Target, the MTTase N-terminal domain of Protochlamydia amoebophila tRNA-2-methylthio-N(6)-dimethylallyladenosine synthase: KKFFVKTYGCQMNELDSEIMIGQLENRGLTRSHDENDADLLIFNTCSIRDLAERKVMGKLGKLGLTKQSQAIIGVTGCMANAKKDSLFQKLPHIDFVLGTNNIHDLNHVLDEVLA

Starting nanobody: QVQLVESGGGLVQAGGSLRLSCAVSGRTSRIKATGWFRQAPGKEREFVATIFLRSGRTLYADSVKGRFTISRDTAKNMVFLQMNSLKIEDTALYYCAVAVILWGEELTDEEDFAYWGQGTQVTVSS

Here is the predicted structure of the unmutated complex.
């Protein structure tokens, strides 16, 4: 199975992305740099900034419209601080959300969304 | 959407047992977890238990740990709450709820759950 990680914003998110990539590779997944060729899509944002958040929300909205219903979609980083009702209403196709302090919990979330 | 119907509530003596059921129907393919919450008269609704449907992992409020067991029947889209050693303070309206987004590894807050049932009354008498 293939995974795609897109990191938005600051340099601190790049470390979190490296941690997640390591966890995913340890589970036997292969990294893809093409979001259309992946079974798991993770969008990692830096700390809360309006521009980065708007770019992520736009991207996730487009993925919902393309009906990639088979792909598992996760959002990590500062978007975990957003109101849960607002995220669900706007982006109901997301499968999981992990905050910056919980990146190491990715394996527990993957146990719930992957076979 | 998703519809939830609770059943199994009723009147029971302290020390007794009840088994609650939550039947889930509709678009169930995206459901990740089912939880139970309860609301006693004059109090805020509080977390009781959650089960993660794929793994079977469970979470319990401290006040019910050891007495209540949450379980699932995936084939029937049902979740159960076995309540043993019931106390008067367990008297409440019990709600089941489902989460379609995993908000981290702990789903214990009302805001974690997208769809809710109407509740079933449990009354524990002395």

The site covered the target's hydrophobic F96–L98 strand, a helix carrying K84 and F88, the P92–D95 loop, and an acidic helix carrying D105, D111 and E112. Numbering is sequential along each chain, and substitutions always refer to the binder. All structures and outcomes were computed, with each change judged from a modelled complex rather than measured.

## Variant 1

K32→D, L102→P and E105→D came first. In CDR1, K32 had salt-bridged target D95. In CDR3, L102 had made backbone hydrogen bonds with target D95 and V97, and E105 had sat near target D105 and H108.

Predicted binding worsened sharply, and the complex could not be modelled reliably. Proline lacks the amide hydrogen for strand pairing, and aspartate would repel target D95, so either could have been responsible.

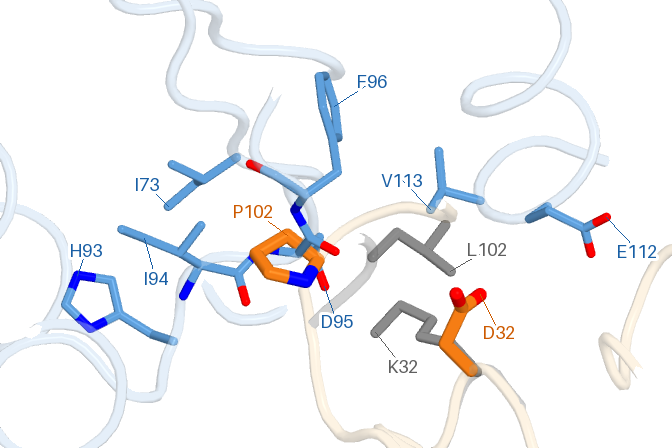
L102→P and K32→D overlaid on the earlier pose near target D95 and F96, with old side chains gray, new ones orange and target residues blue. In every panel, a dashed line is a polar contact in that particular model; some don't hold up in repeat predictions, and the text doesn't count them.

## Variant 2

F52→M and R54→Q altered CDR2 residues that touched target E112, while A114→S altered a CDR3 contact with target F88.

This was predicted to be a far worse binder than the starting design. No dependable pose emerged, leaving the cause unresolved.

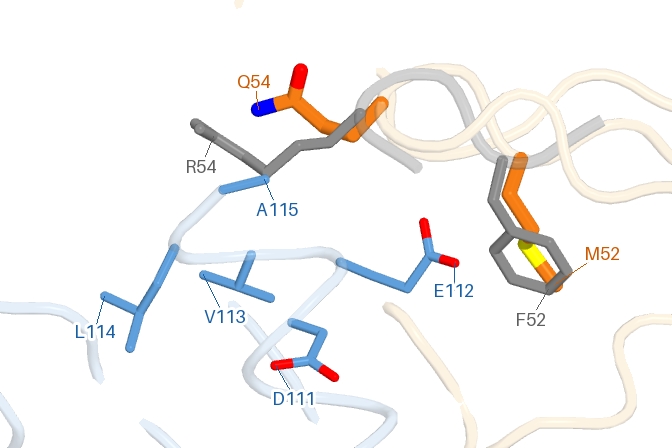
R54→Q and F52→M near target D111–A115.

## Variant 3

A114→S returned alongside S55→T and E106→D. S55 had hydrogen-bonded to target E112, whereas E106 had no lasting contact.

The model indicated a stronger interface, making this the current lead. T55 kept a hydrogen bond and rested against target D111 and E112, perhaps helped by its extra methyl. S114 still touched target F88, and binder I101 gained target I94. No substitution could be credited alone.

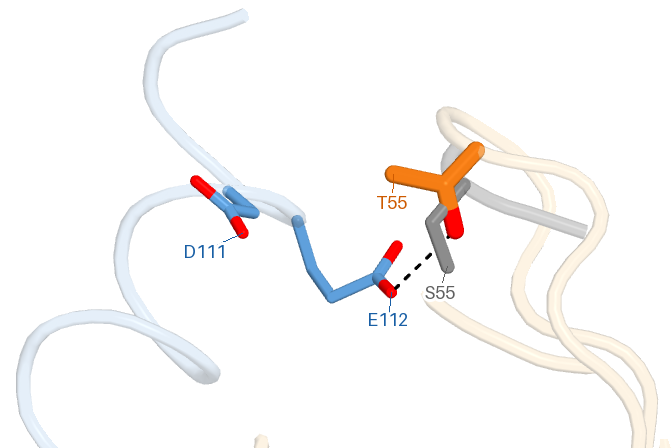
S55→T beside target D111 and E112.

## Variant 4

E105→K was paired with Y115→N. E105 had hydrogen-bonded to target H108 while sitting close to the like charge of target D105, and Y115 had touched target F88.

The pair probably improved binding, by the prediction, and became the current lead. K105 lay against the same target residues, while binder N115 and S114 both left F88. Relief of charge repulsion was a plausible reason, though it was not isolated.

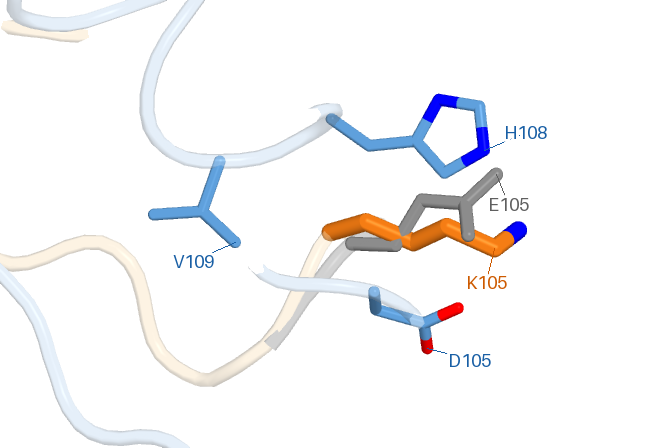
E105→K beside target D105 and H108.

## Variant 5

R57→K changed a CDR2 residue salt-bridged to target E112, and G104→N changed one whose backbone paired with target V97.

The modelled grip loosened greatly, and no trustworthy pose remained. Asparagine may have crowded the strand, or lysine may have failed to reproduce arginine's reach.

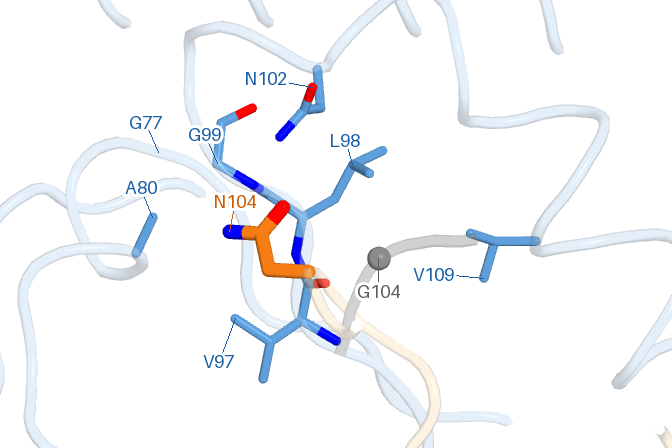
G104→N overlaid on the earlier pose near target V97–G99.

## Variant 6

W103→T replaced a large ring lying against target K84, L87 and V97. L107→D changed a residue outside the interface.

With both made, the binder was expected to grip about as tightly as the current lead, which stayed. T103 touched target F88 and hydrogen-bonded through its backbone to target N102, while binder G104 lost its pairing with V97. Neither tryptophan nor that pairing appeared essential.

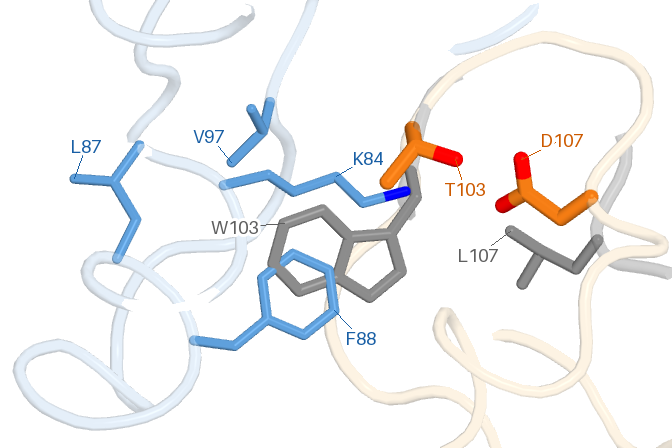
W103→T and L107→D, with target K84, L87, F88 and V97.

## Variant 7

T55→P, K105→R and E111→D came together. T55 had contacted target D111 and E112, K105 target D105 and H108, and binder E111 had only grazed target K84.

Predicted binding held, and the lead was unchanged. P55 left the interface, while R105 kept its neighbours and added a backbone hydrogen bond to target D105. Position 55 looked forgiving, and either positive residue seemed to suit 105.

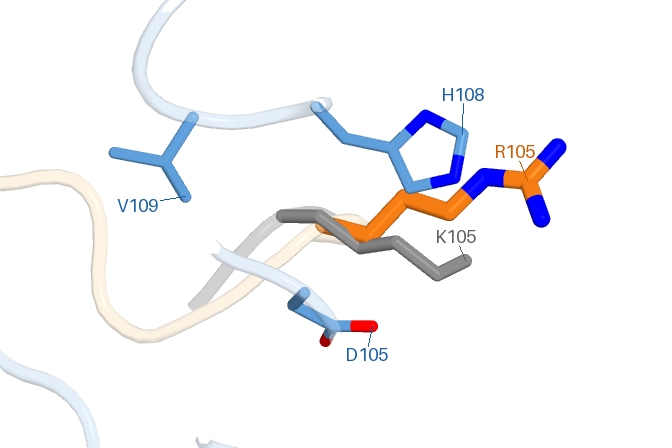
K105→R beside target D105 and H108.

## Variant 8

Next came R30→F, I101→Y and S114→T. In CDR1, R30 had salt-bridged target D95 and hydrogen-bonded to the P92–I94 backbone. I101 had nestled against target F88, I94 and F96, and S114 had been free.

The variant was computed to bind far worse than the current lead. Y101 found new hydrogen bonds to the target's L87, F88 and L91 backbone, but F30 lost the loop. Phenylalanine cannot supply arginine's charge or hydrogen bonds, a likely cost, although Y101's bulk may also have hurt.

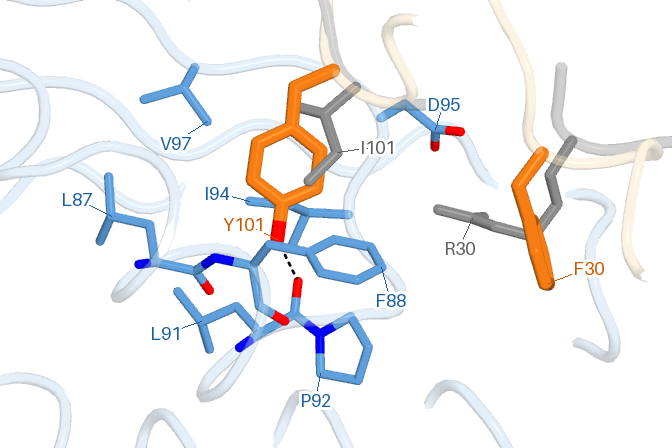
I101→Y and R30→F near target F88, P92 and D95.

## Variant 9

F52→G, I101→F and K105→P changed residues touching target E112, the F88 patch and D105, respectively.

The model pointed to a much weaker interface. G52 hardly reached E112, binder R57 lost its salt bridge there, F101 lost target F96, and P105 lost target H108. Removing the ring at 52 may have unsettled CDR2, but the effects could not be separated.

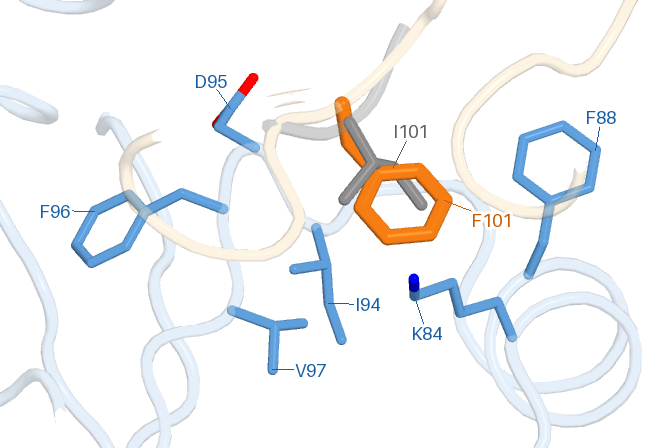
I101→F among target F88, I94, F96 and V97.

## Variant 10

K32→R altered the salt bridge to target D95. L102→R replaced a leucine tucked against target F96, V109, E112 and V113.

Together they probably impaired binding severely, and the prediction gave no credible pose. K32→R kept its charge, so arginine in leucine's largely hydrophobic niche was the likelier problem.

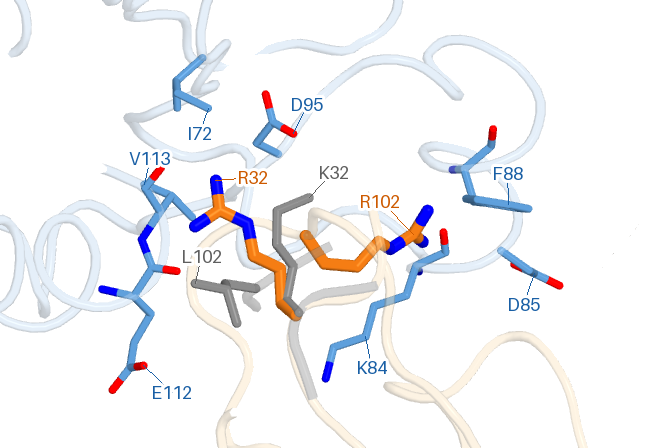
L102→R and K32→R overlaid on the earlier pose near target D95, E112 and V113.

## Variant 11

T55→F and V100→I enlarged side chains touching target D111 and E112, and target F88, respectively.

The predicted grip became far looser, with no reliable placement. A bulky ring may have suited the acidic surface poorly, or position 100 may have lacked room.

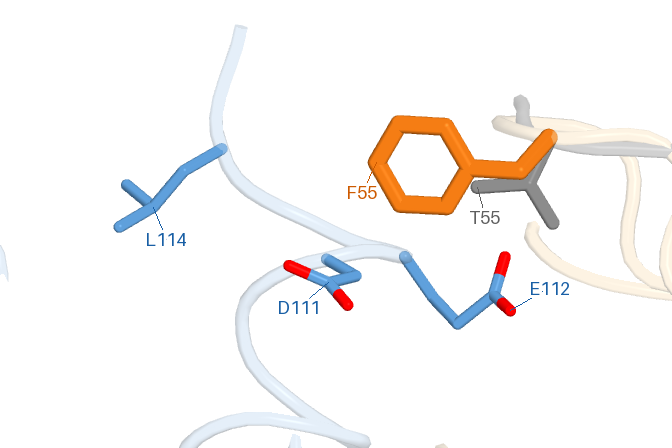
T55→F overlaid on the earlier pose near target D111 and E112.

## Variant 12

R54→S and T55→S shortened neighbouring CDR2 residues. R54 had hydrogen-bonded to the target's D111 and L114 backbone, and T55 to target E112.

The binder was expected to hold on about as firmly as the current lead, which was retained. Both serines hydrogen-bonded to target E112, suggesting that small polar groups could serve here too.

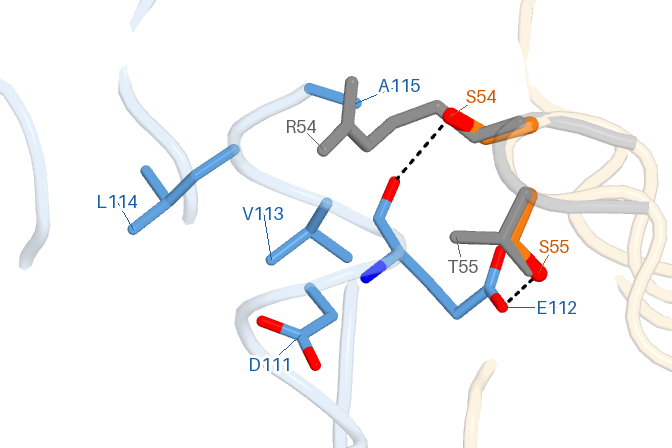
R54→S and T55→S beside target D111–A115.

## Variant 13

L102→G and W103→E removed the side chains flanking the target's central strand, and D112→A removed a salt bridge to target K84.

Computed binding worsened drastically, leaving no convincing pose. Since position 103 had accepted threonine, the emptied leucine niche, new negative charge or lost bridge seemed likelier causes than tryptophan's absence.

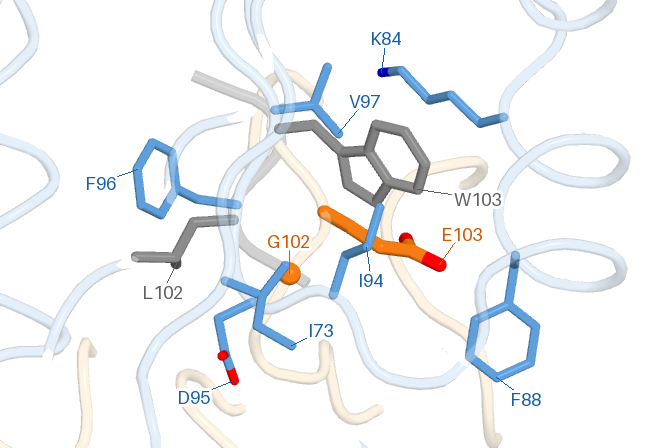
L102→G and W103→E near target F88, F96 and V97.

## Variant 14

R57→K returned with W103→L, changing contacts with target E112 and with target K84, L87 and V97, respectively.

This was a much poorer predicted binder than the current lead. K57 lost E112, and L103 kept only K84. R57→K had now appeared in both this setback and variant 5, making it suspect, though it was never tested alone.

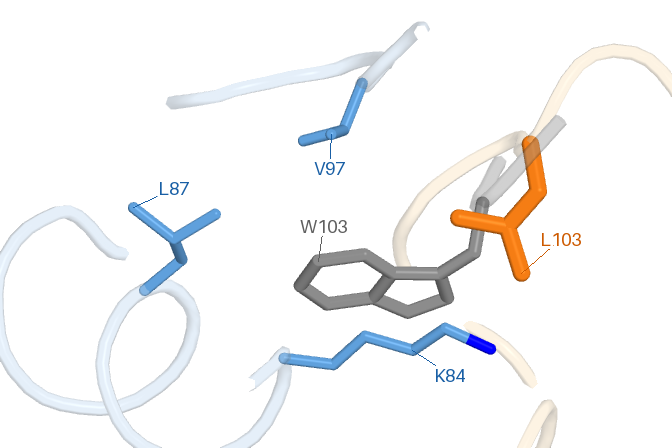
W103→L beside target K84, L87 and V97.

## Variant 15

T55→K, W103→F and S114→N were combined. T55 had touched target D111 and E112, W103 target K84, L87 and V97, and S114 nothing consistently.

The modelled interface strengthened, and this became the current lead. K55 placed positive charge beside the acidic pair. F103 kept K84 and V97, gained target F88, and made a backbone hydrogen bond to target N102, while N114 also reached F88. Better charge matching and fuller coverage of F88 may both have contributed.

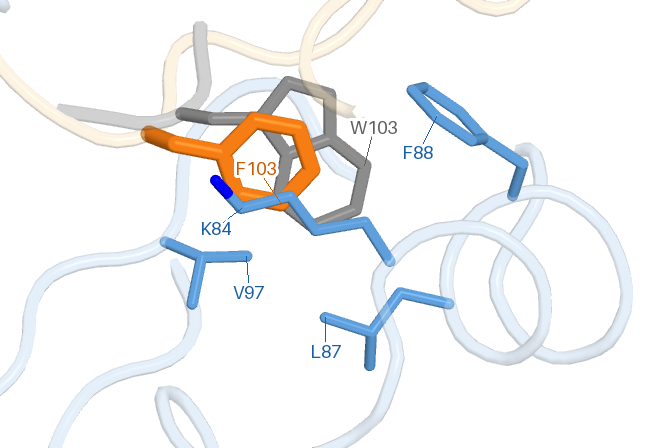
W103→F among target K84, L87, F88 and V97.

## Variant 16

R54→N, D112→K and N114→K changed residues engaging the target's D111 and L114 backbone, K84 and F88, respectively.

The prediction suggested badly impaired binding, without a dependable pose. Turning the salt bridge with target K84 into a repulsion was the most obvious explanation.

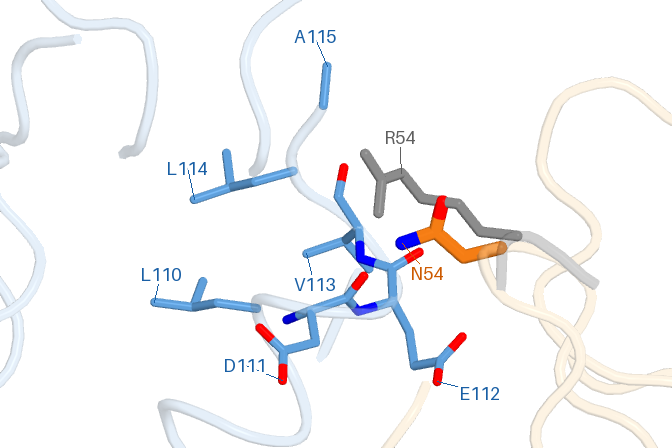
R54→N overlaid on the earlier pose near target D111–A115.

## Variant 17

R30→D and D112→M replaced salt-bridge partners of target D95 and K84, while N114→K again changed a contact with target F88.

The computed grip loosened greatly. D30 and M112 both disengaged, and K114's new salt bridge to target D85 evidently could not compensate. Aspartate at 30 may also have been repelled by D95.

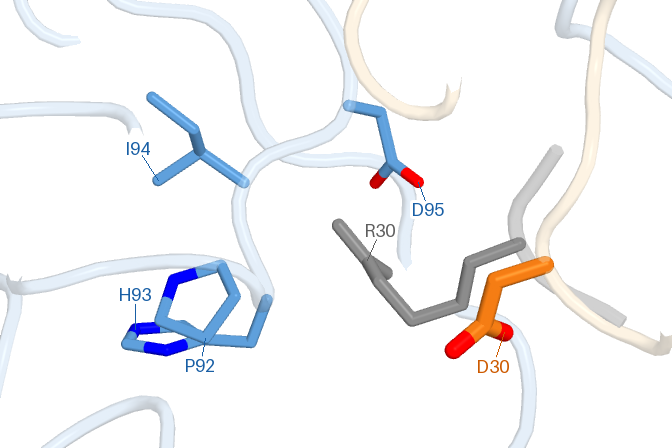
R30→D near target P92–D95.

## Variant 18

R30→H, K55→N and K105→N replaced positive residues facing target D95, D111 and E112, and D105, respectively.

The binder was expected to grip more loosely than the current lead. N55 hydrogen-bonded to target E112 and N105 preserved its contacts, but H30 lost the loop. That loss, or the reduced positive charge overall, probably explained the drop.

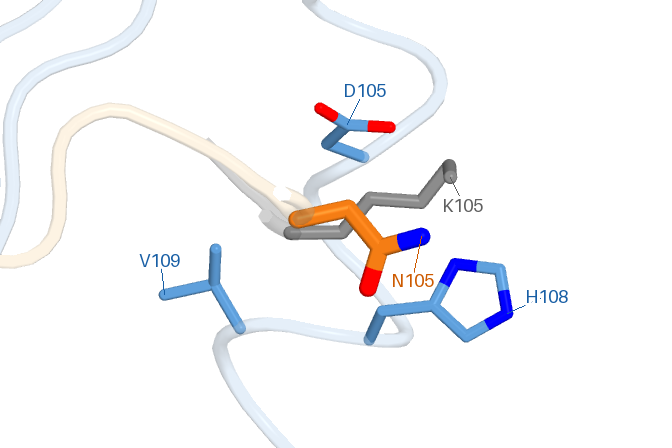
K105→N beside target D105 and H108.

## What the predictions favor

The best design was variant 15, predicted to bind far better than the start, with a confidently modelled interface. It carried S55→K, W103→F, E105→K, E106→D, A114→N and Y115→N.

Final sequence: QVQLVESGGGLVQAGGSLRLSCAVSGRTSRIKATGWFRQAPGKEREFVATIFLRKGRTLYADSVKGRFTISRDTAKNMVFLQMNSLKIEDTALYYCAVAVILFGKDLTDEEDFNNWGQGTQVTVSS

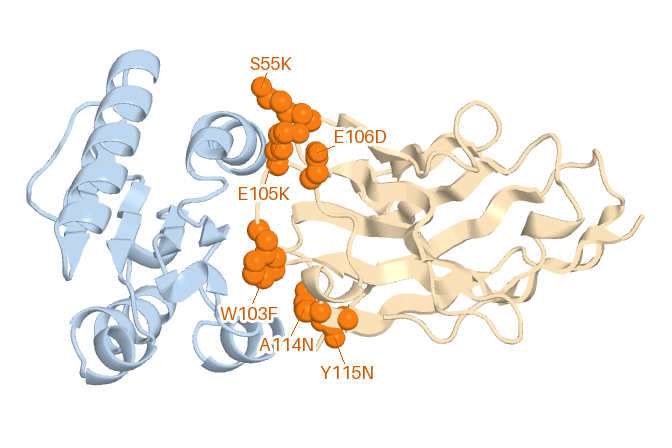
The final complex, with the target pale blue, the binder pale orange and changed side chains as orange spheres.

Every variant combined substitutions, so these preferences are inferences. The predictions favor a hydrophobic CDR3 centre, with V100, I101 and F103 against target F88, and L102 pairing with the target strand while filling the niche by V109. Around it they favor complementary charges: R30 and K32 for target D95, D112 for target K84, and lysine or arginine at 105 for target D105. CDR2 fared best keeping F52 and R57, with polar or positive residues at 54 and 55 facing the acidic helix.

Positions 54, 55 and 103 allowed some variety. The changes to avoid are replacing R30 or D112, putting proline, glycine or charge at 102, placing larger rings at 101, and enlarging G104.